Designing a minibinder against NusB

A phenylalanine at the end of a helix, with a second one beside it in the following loop, gave this site its character. The target was the transcription antitermination protein NusB from Robiginitomaculum sp., and the binder was a helical miniprotein of 63 residues.

Target sequence: MNSAAQNHAKQHAIERRTARLRAVQALFQMDIGGMGARRVIEEFKENRLEGVDDTGAEGVADIALFEKLVRGVVEHQTAIDKAISAHLAKNWRLDRLDATVRGILRAASFEILQAPGTPTKVILDEYTDITGDFFSGPERGFVNAALDALARDERKDVLNA

Starting binder: MSEELRRFLREVERVLRRNGFDSNEKQIKRLRELVEEAAAAVKRGELYSEVFTRIIRNYKLNR

Structure prediction before any mutation:
């Protein structure tokens, strides 16, 4: 039996990972369906913040993190999109990416730019894992490279270590 | 069909093709079935994000 401290840490990690996944889903819904941020947050809070991950573990999303991610992307979208676009390979355009990949990049870039308390390694690991949930091809590497480049420019103290 | 639904189904198809659903006749048939199910699910009132996630996860479980 895992210790109580290990169980709490596992549960907290599942809640935060679930929140990040749900934020990506919400951003996808907004992008494809044109649903506004207020409506999508309400819809997700009522019905969509629970789930079972790939290992069969049940998790309730960290609601505060979910809301922070969705609202934060919307509130800072111009700056976030500019930062992402500056770190994509020369011939790539953010508006030409799959909506799923764009949502991943936006949520992750919000955390890099606006959540300095979350370690860069955690952000990159979580969002490349989420990318792997949807894609078996090169998308994971693409997302990791773009986010790593962004973090190198925006989080200099971590990268100089 | 609505412009939103059309855009959604194009993304479903695009992602499925990138994950190998155009590699042989059996996979192409599955692609068509998944796109049809995606359209039906949205018409029943499911969110685009729910339908998309379910379809992508289901293909990964069956590969």
């Amino acid at each position: 039996m895992n210790s109580a401290a290990q169980n709490h840490a596992k549960q907290h990690a599942i809640e935060r990972r679930t929140a990040r996944l749900r934020a990506v889903q919400a951003l996808f819904q907004m992008d494809i369906g044109g649903m506004g941020a207020r409506r999508v947050i309400e819809e997700f809070k009522e019905n969509r913040l629970e789930g079972v991950d790939d290992t069969g573990a049940e998790g309730v999303a960290d609601i505060a993190l979910f809301e922070k991610l969705v609202r934060g992307v919307v509130e800072h979208q111009t700056a976030i999109d500019k930062a992402i676009s500056a770190h994509l390979a020369k011939n790539w355009r953010l508006d030409r990416l799959d909506a799923t990949v764009r949502g991943i990049l936006r949520a992750a870039s919000f955390e890099i730019l606006q959540a300095p308390g979350t370690p860069t390694k955690v952000i990159l690991d979580e969002y490349t894992d989420i990318t792997g949930d949807f894609f078996s091809g090169p998308e994971r590497g693409f997302v990791n490279a773009a986010l790593d480049a962004l973090a190198r420019d925006e989080r200099k103290d971590v990268l100089n270590a | 069909m609505s412009e939103e639904l059309r855009r959604f189904l194009r993304e479903v198809e695009r992602v499925l093709r990138r994950n190998g659903f155009d590699s042989n006749e059996k996979q192409i048939k599955r692609l068509r079935e998944l796109v049809e199910e995606a359209a039906a699910a949205v018409k029943r009132g499911e969110l685009y994000s729910e339908v998309f996630t379910r379809i992508i996860r289901n293909y990964k479980l069956n590969r």

The target's aromatic pair was Phe134 and Phe135, and the binder approached the site mainly through its first and third helices. Every structure and outcome here came from a prediction, not from the bench. Each step altered the incumbent, the best design so far, and was judged against it.

1. We began with S49A and K60R, both in the third helix. Ser49 had rested on the target's Gln25 and hydrogen-bonded to Gln29, while Lys60 had bonded to the backbone of target Gly132 and leaned on Asp133. The pair ranked far better and became the incumbent. Ala49 kept its backbone bond to Gln29, and Arg60 bonded to the backbones of both Gly132 and Asp133. Arginine's broad donor group may have suited that stretch, though either substitution could have supplied the gain.

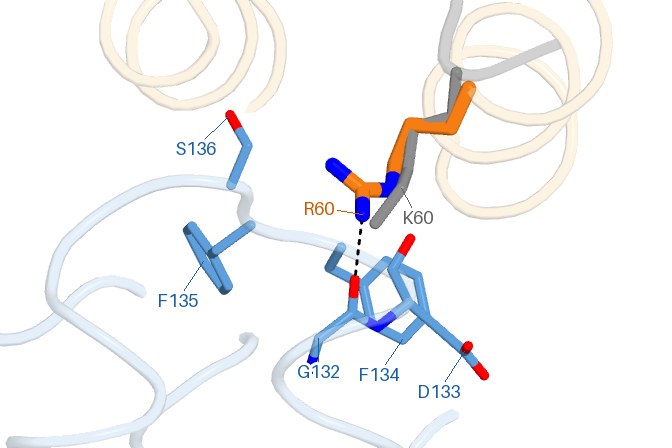
K60R is shown by target Gly132 through Ser136, with the old side chain gray, the new one orange and the target's residues blue. The close-ups each come from a single predicted structure, whose polar contacts are dashed; some don't hold up in repeat predictions, and the text doesn't count them.

2. Next came E11Q, in the first helix. Glu11 had touched the target's Phe28 and like-charged Asp98, and hydrogen-bonded to Ala99 and Thr100. The variant scored below the incumbent. Glutamine lost the bonds to Thr100, and the binder's Arg7 lost its salt bridge to target Asp31. The carboxylate perhaps earned its place by accepting hydrogen bonds and positioning Arg7.

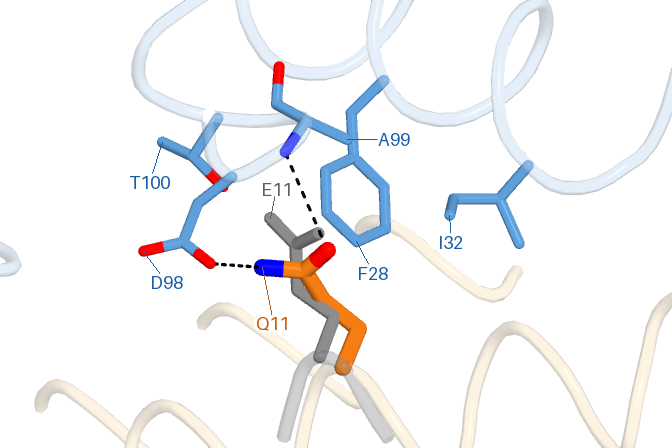
E11Q is shown with target Phe28, Ile32, Asp98, Ala99 and Thr100.

3. R14A and R60P replaced a first-helix arginine that paired with target Asp98 and the arginine that held the backbone of Gly132 and Asp133. This design ranked worse. Neither new residue kept a steady contact. Those losses, or proline's strain on a helix, could each have been responsible.

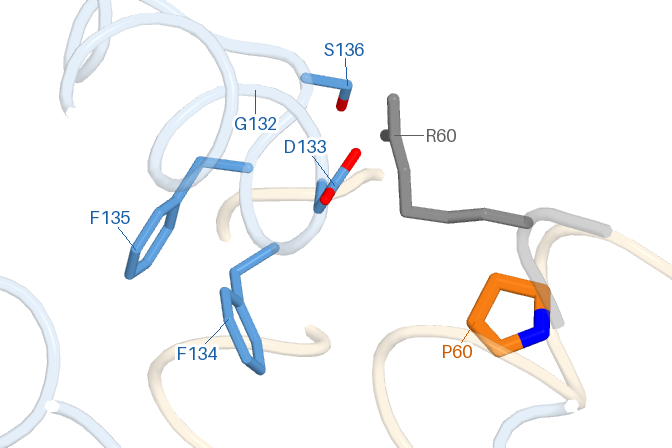
R60P appears beside target Gly132 through Ser136.

4. E50K reversed the charge of a third-helix glutamate that formed a salt bridge with target Arg48, and R60Q again replaced the partner of Gly132 and Asp133. The result ranked about level, and the incumbent stayed. Lys50 had no lasting contact, while Gln60 settled against target Phe134. Apparently neither original interaction was indispensable, unless the changes offset each other.

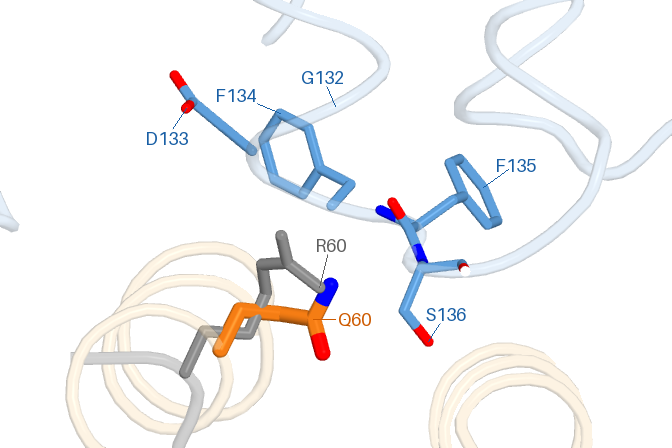
R60Q appears beside target Gly132 through Ser136.

5. V15R changed a first-helix valine that lay against the target's Phe135. By the model, the variant was less likely to bind. Arg15 made a salt bridge to target Asp98 and hydrogen bonds to Thr100 and the Phe134 backbone, but the binder's Glu11 lost its contacts with Phe28 and Asp98 and its bond to Ala99. The long side chain probably crowded its neighbor.

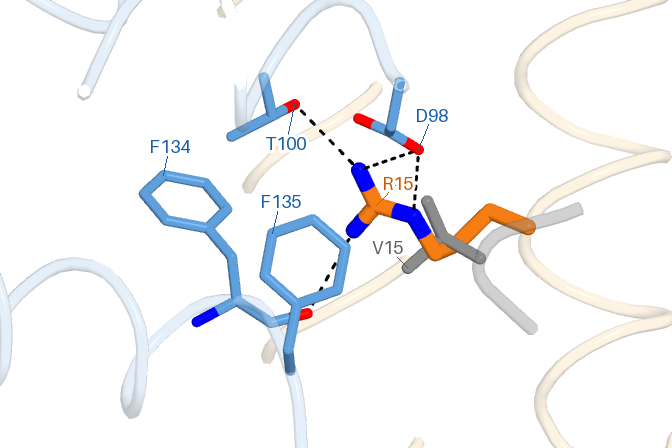
V15R is drawn among target Asp98, Thr100, Phe134 and Phe135.

6. A49Y and T53H put rings on the third helix, where Ala49 had touched target Gln25 and Gln29, and Thr53 had bonded to Gln25 and touched Phe134. The pair was inferior by the score. Tyr49 reached the target's Phe44 and Arg48, and His53 its Leu21 and Thr55, yet the binder's Phe52 and Glu11 each lost a contact with target Thr100. The added bulk may have shifted the binder.

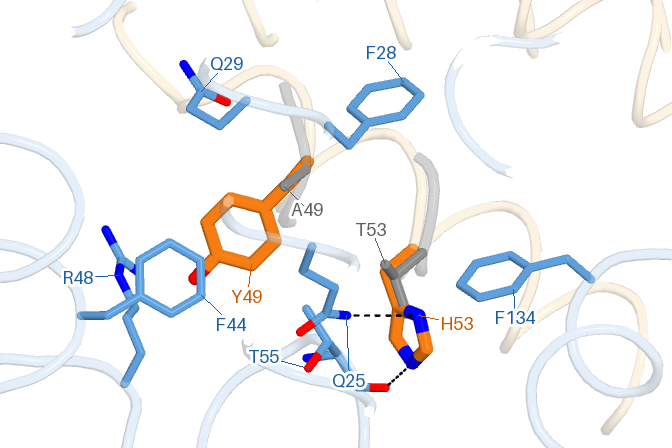
A49Y and T53H are shown with target Gln25, Phe28, Gln29, Phe44, Arg48, Thr55 and Phe134.

7. R14F stood alone, replacing a salt-bridge partner of target Asp98. It scored below the incumbent. The ring lay against Asp98 with no charge to offer, and the binder's Arg18 lost its own bridge to that residue. This acidic spot seemed to prefer a positive partner, consistent with step 3.

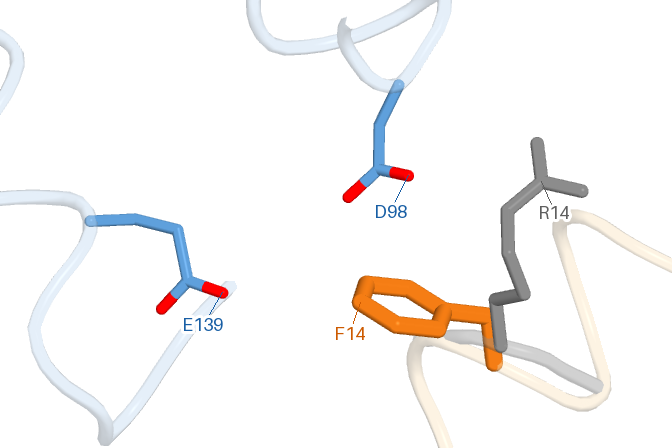
R14F is drawn near target Asp98 and Glu139.

8. L47R altered the loop before the third helix, where leucine had nestled against the target's Gln29, Glu43 and Arg48. The variant ranked far worse. Arg47 gained a salt bridge to Glu43 but gave up all of that packing. An exposed charge pair was probably poor compensation, especially with the target's positive Arg48 nearby.

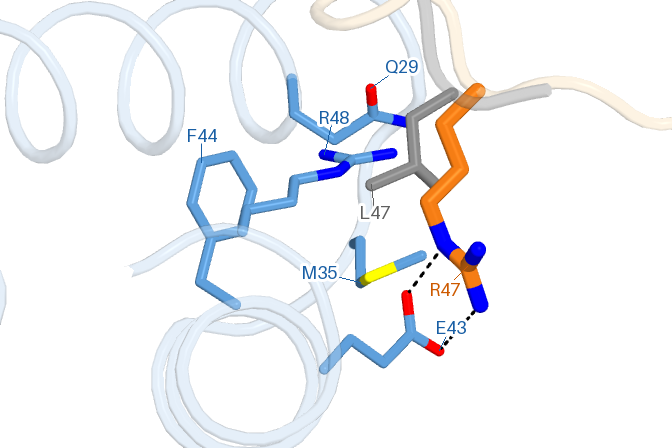
L47R is shown with target Gln29, Met35, Glu43, Phe44 and Arg48.

9. V15L and L47Y enlarged the valine on target Phe135 and the leucine on Gln29, Glu43 and Arg48. Together they scored far below the incumbent. Leu15 still touched Phe135, and Tyr47 bonded to target Glu43 and reached Met35 and Phe44, but left Arg48. The binder's Glu11 lost its bonds to target Thr100, and Asn19 its bond to the Ser136 backbone. Either larger residue might have disturbed the fit.

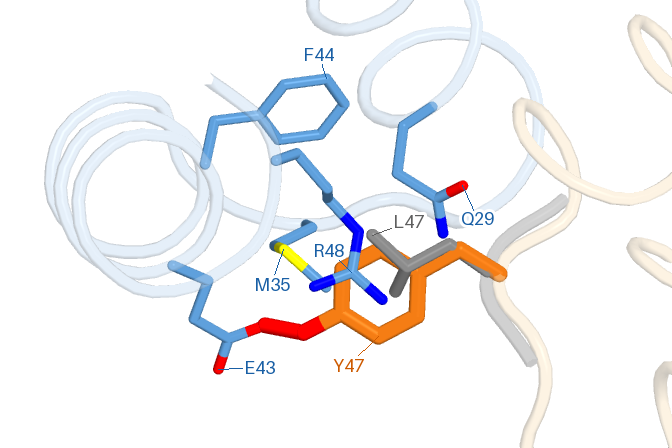
L47Y is shown with target Gln29, Met35, Glu43, Phe44 and Arg48.

10. F8Y added a hydroxyl to the first-helix ring that sat on the target's Phe28 and Ile32. By the model, this design was far less likely to bind. Tyr8 kept both partners, so the contacts did little to explain the drop. Placing a polar group in a greasy patch was one plausible cost.

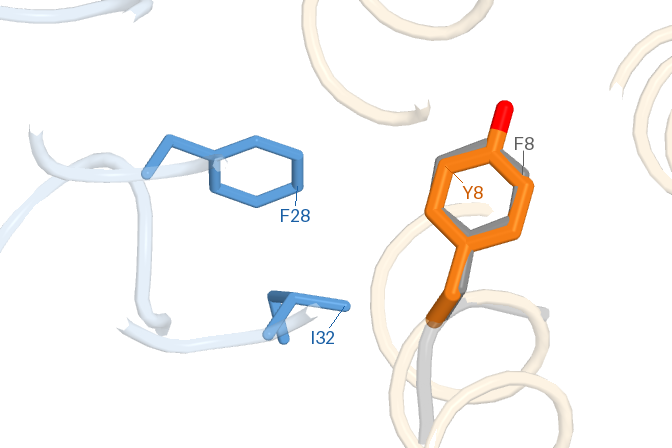
F8Y is drawn against target Phe28 and Ile32.

11. V15A trimmed the valine facing target Phe135. It ranked better and became the incumbent. Alanine still touched Phe135, the binder's Arg14 and Arg18 now lay against target Asp98, and Glu11 shifted toward Ile32, giving up some earlier contacts. The smaller side chain probably let the helix sit closer, which fitted the setbacks with arginine and leucine here.

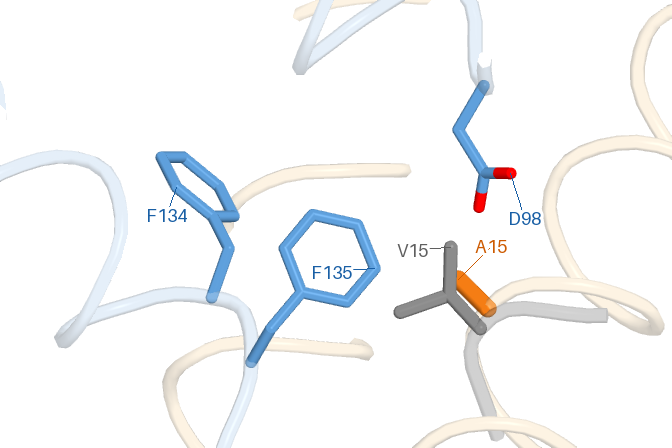
V15A appears with target Asp98, Phe134 and Phe135.

12. N19A and Y48L changed separate regions. In the first helix, Asn19 had hydrogen-bonded to target Phe134 and Ser136; in the third, Tyr48 had covered Gln29, Ile32 and Gly33, with a backbone bond to Gln29. The pair was far inferior by the score. The binder could no longer be placed reliably, so no new contacts could be read. At least one of these residues likely served as an anchor.

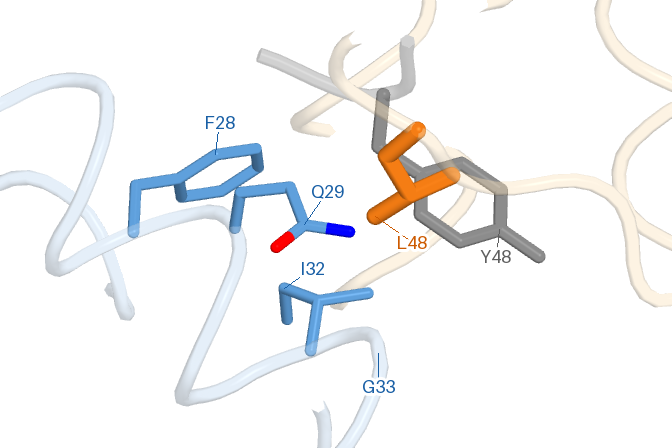
Y48L is shown with target Phe28, Gln29, Ile32 and Gly33.

13. F8A removed the ring resting on target Phe28. The variant ranked far worse, and its position on the target became uncertain. Taken with step 10, this suggested that the patch needed a large and wholly nonpolar side chain.

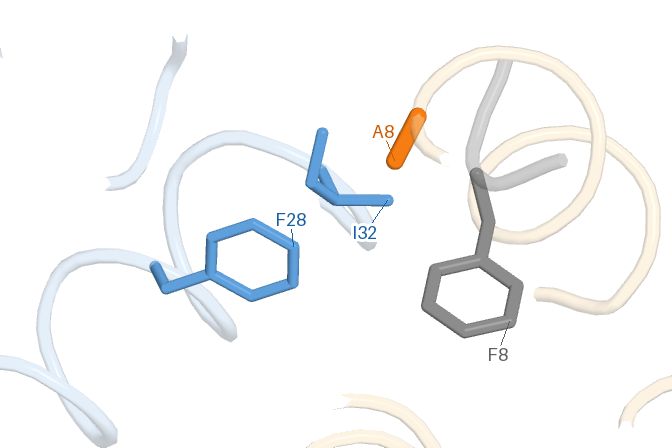
F8A is laid onto the earlier design's pose, beside target Phe28 and Ile32.

14. E4S shortened a first-helix glutamate that touched target Gly33, and L34A trimmed a second-helix leucine with no steady target contact. The design scored above the incumbent and replaced it. Ser4 only grazed target Ile32 and Gly33, and Ala34 stayed clear. Farther away, the binder's Arg57 formed a salt bridge with target Asp133, and Arg60 bonded to Ser136. A subtle repositioning was possible, but the local contacts explained little, and neither substitution was tested alone.

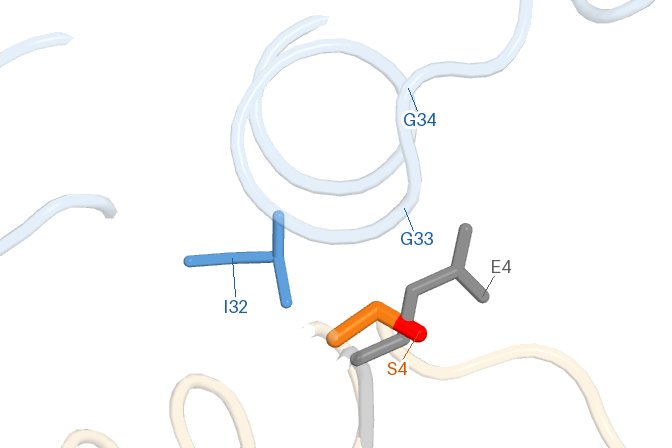
E4S is drawn near target Ile32, Gly33 and Gly34.

15. E11Y replaced the glutamate that now touched target Ile32 and bonded to the Ala99 backbone. It was inferior by the score. Tyrosine reached target Phe28 and hydrogen-bonded to Asp98 and Thr100, but lost the Ala99 bond. As with glutamine, the binder's Arg7 lost its bridge to target Asp31, again suggesting that the negative charge helped organize this region.

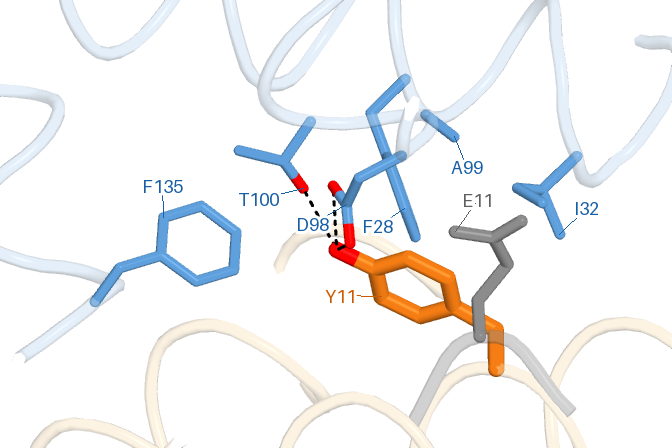
E11Y appears among target Phe28, Ile32, Asp98, Ala99, Thr100 and Phe135.

16. A15F enlarged the alanine on target Phe135, while E50Q neutralized the salt-bridge partner of target Arg48. The pair scored far below the incumbent. Phe15 only brushed target Phe134, the binder's Arg18 and Asn19 lost contacts nearby, and Gln50 touched Arg48 without a bridge. Crowding at position 15 was the likelier cause, since step 4 had tolerated losing that bridge, though the effects were not separated.

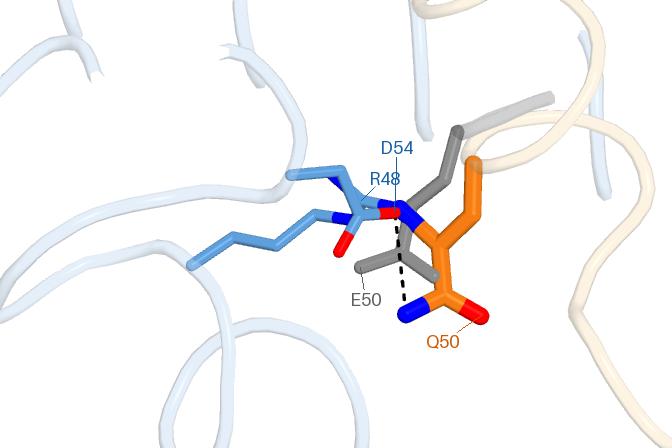
E50Q is shown with target Arg48 and Asp54.

The best design was the one from step 14, carrying E4S, V15A, L34A, S49A and K60R. It ranked far better than the start, and its interface was predicted with confidence.

Final binder: MSESLRRFLREVERALRRNGFDSNEKQIKRLREAVEEAAAAVKRGELYAEVFTRIIRNYRLNR

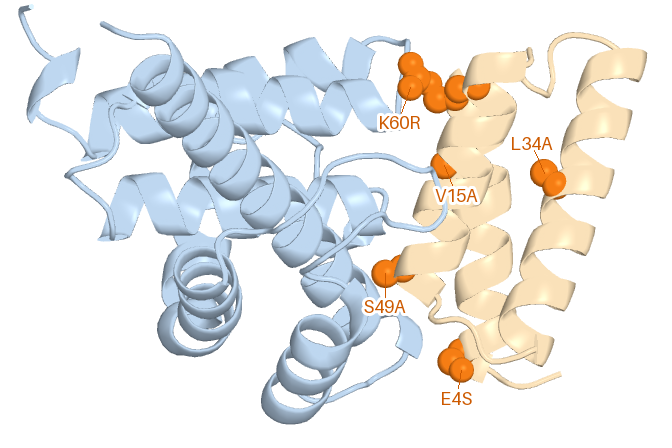
The whole final complex is shown with the target pale blue, the binder pale orange and the side chains that differ from the start as orange spheres.

So what did this target want? The predictions favored phenylalanine at binder position 8, against target Phe28 and Ile32, and leucine at 47, against Gln29, Glu43 and Arg48. They favored a small residue at 15, facing Phe135, glutamate at 11, by the Ala99 backbone, and arginine at 14, by Asp98. The binder's Asn19 and Tyr48 looked worth keeping, and Ala49 with Arg60 was favored, though only as pairs. Binder Phe52, Thr53 and Ile56 covered target Phe134, but none was varied alone.

The predictions argued against a hydroxyl or a cavity at binder position 8, bulk at 15, arginine at 47, rings at both 49 and 53, and removing the charge at 11 or 14. Extra contacts often came with a poorer ranking when the new side chain disturbed those its neighbors had already made.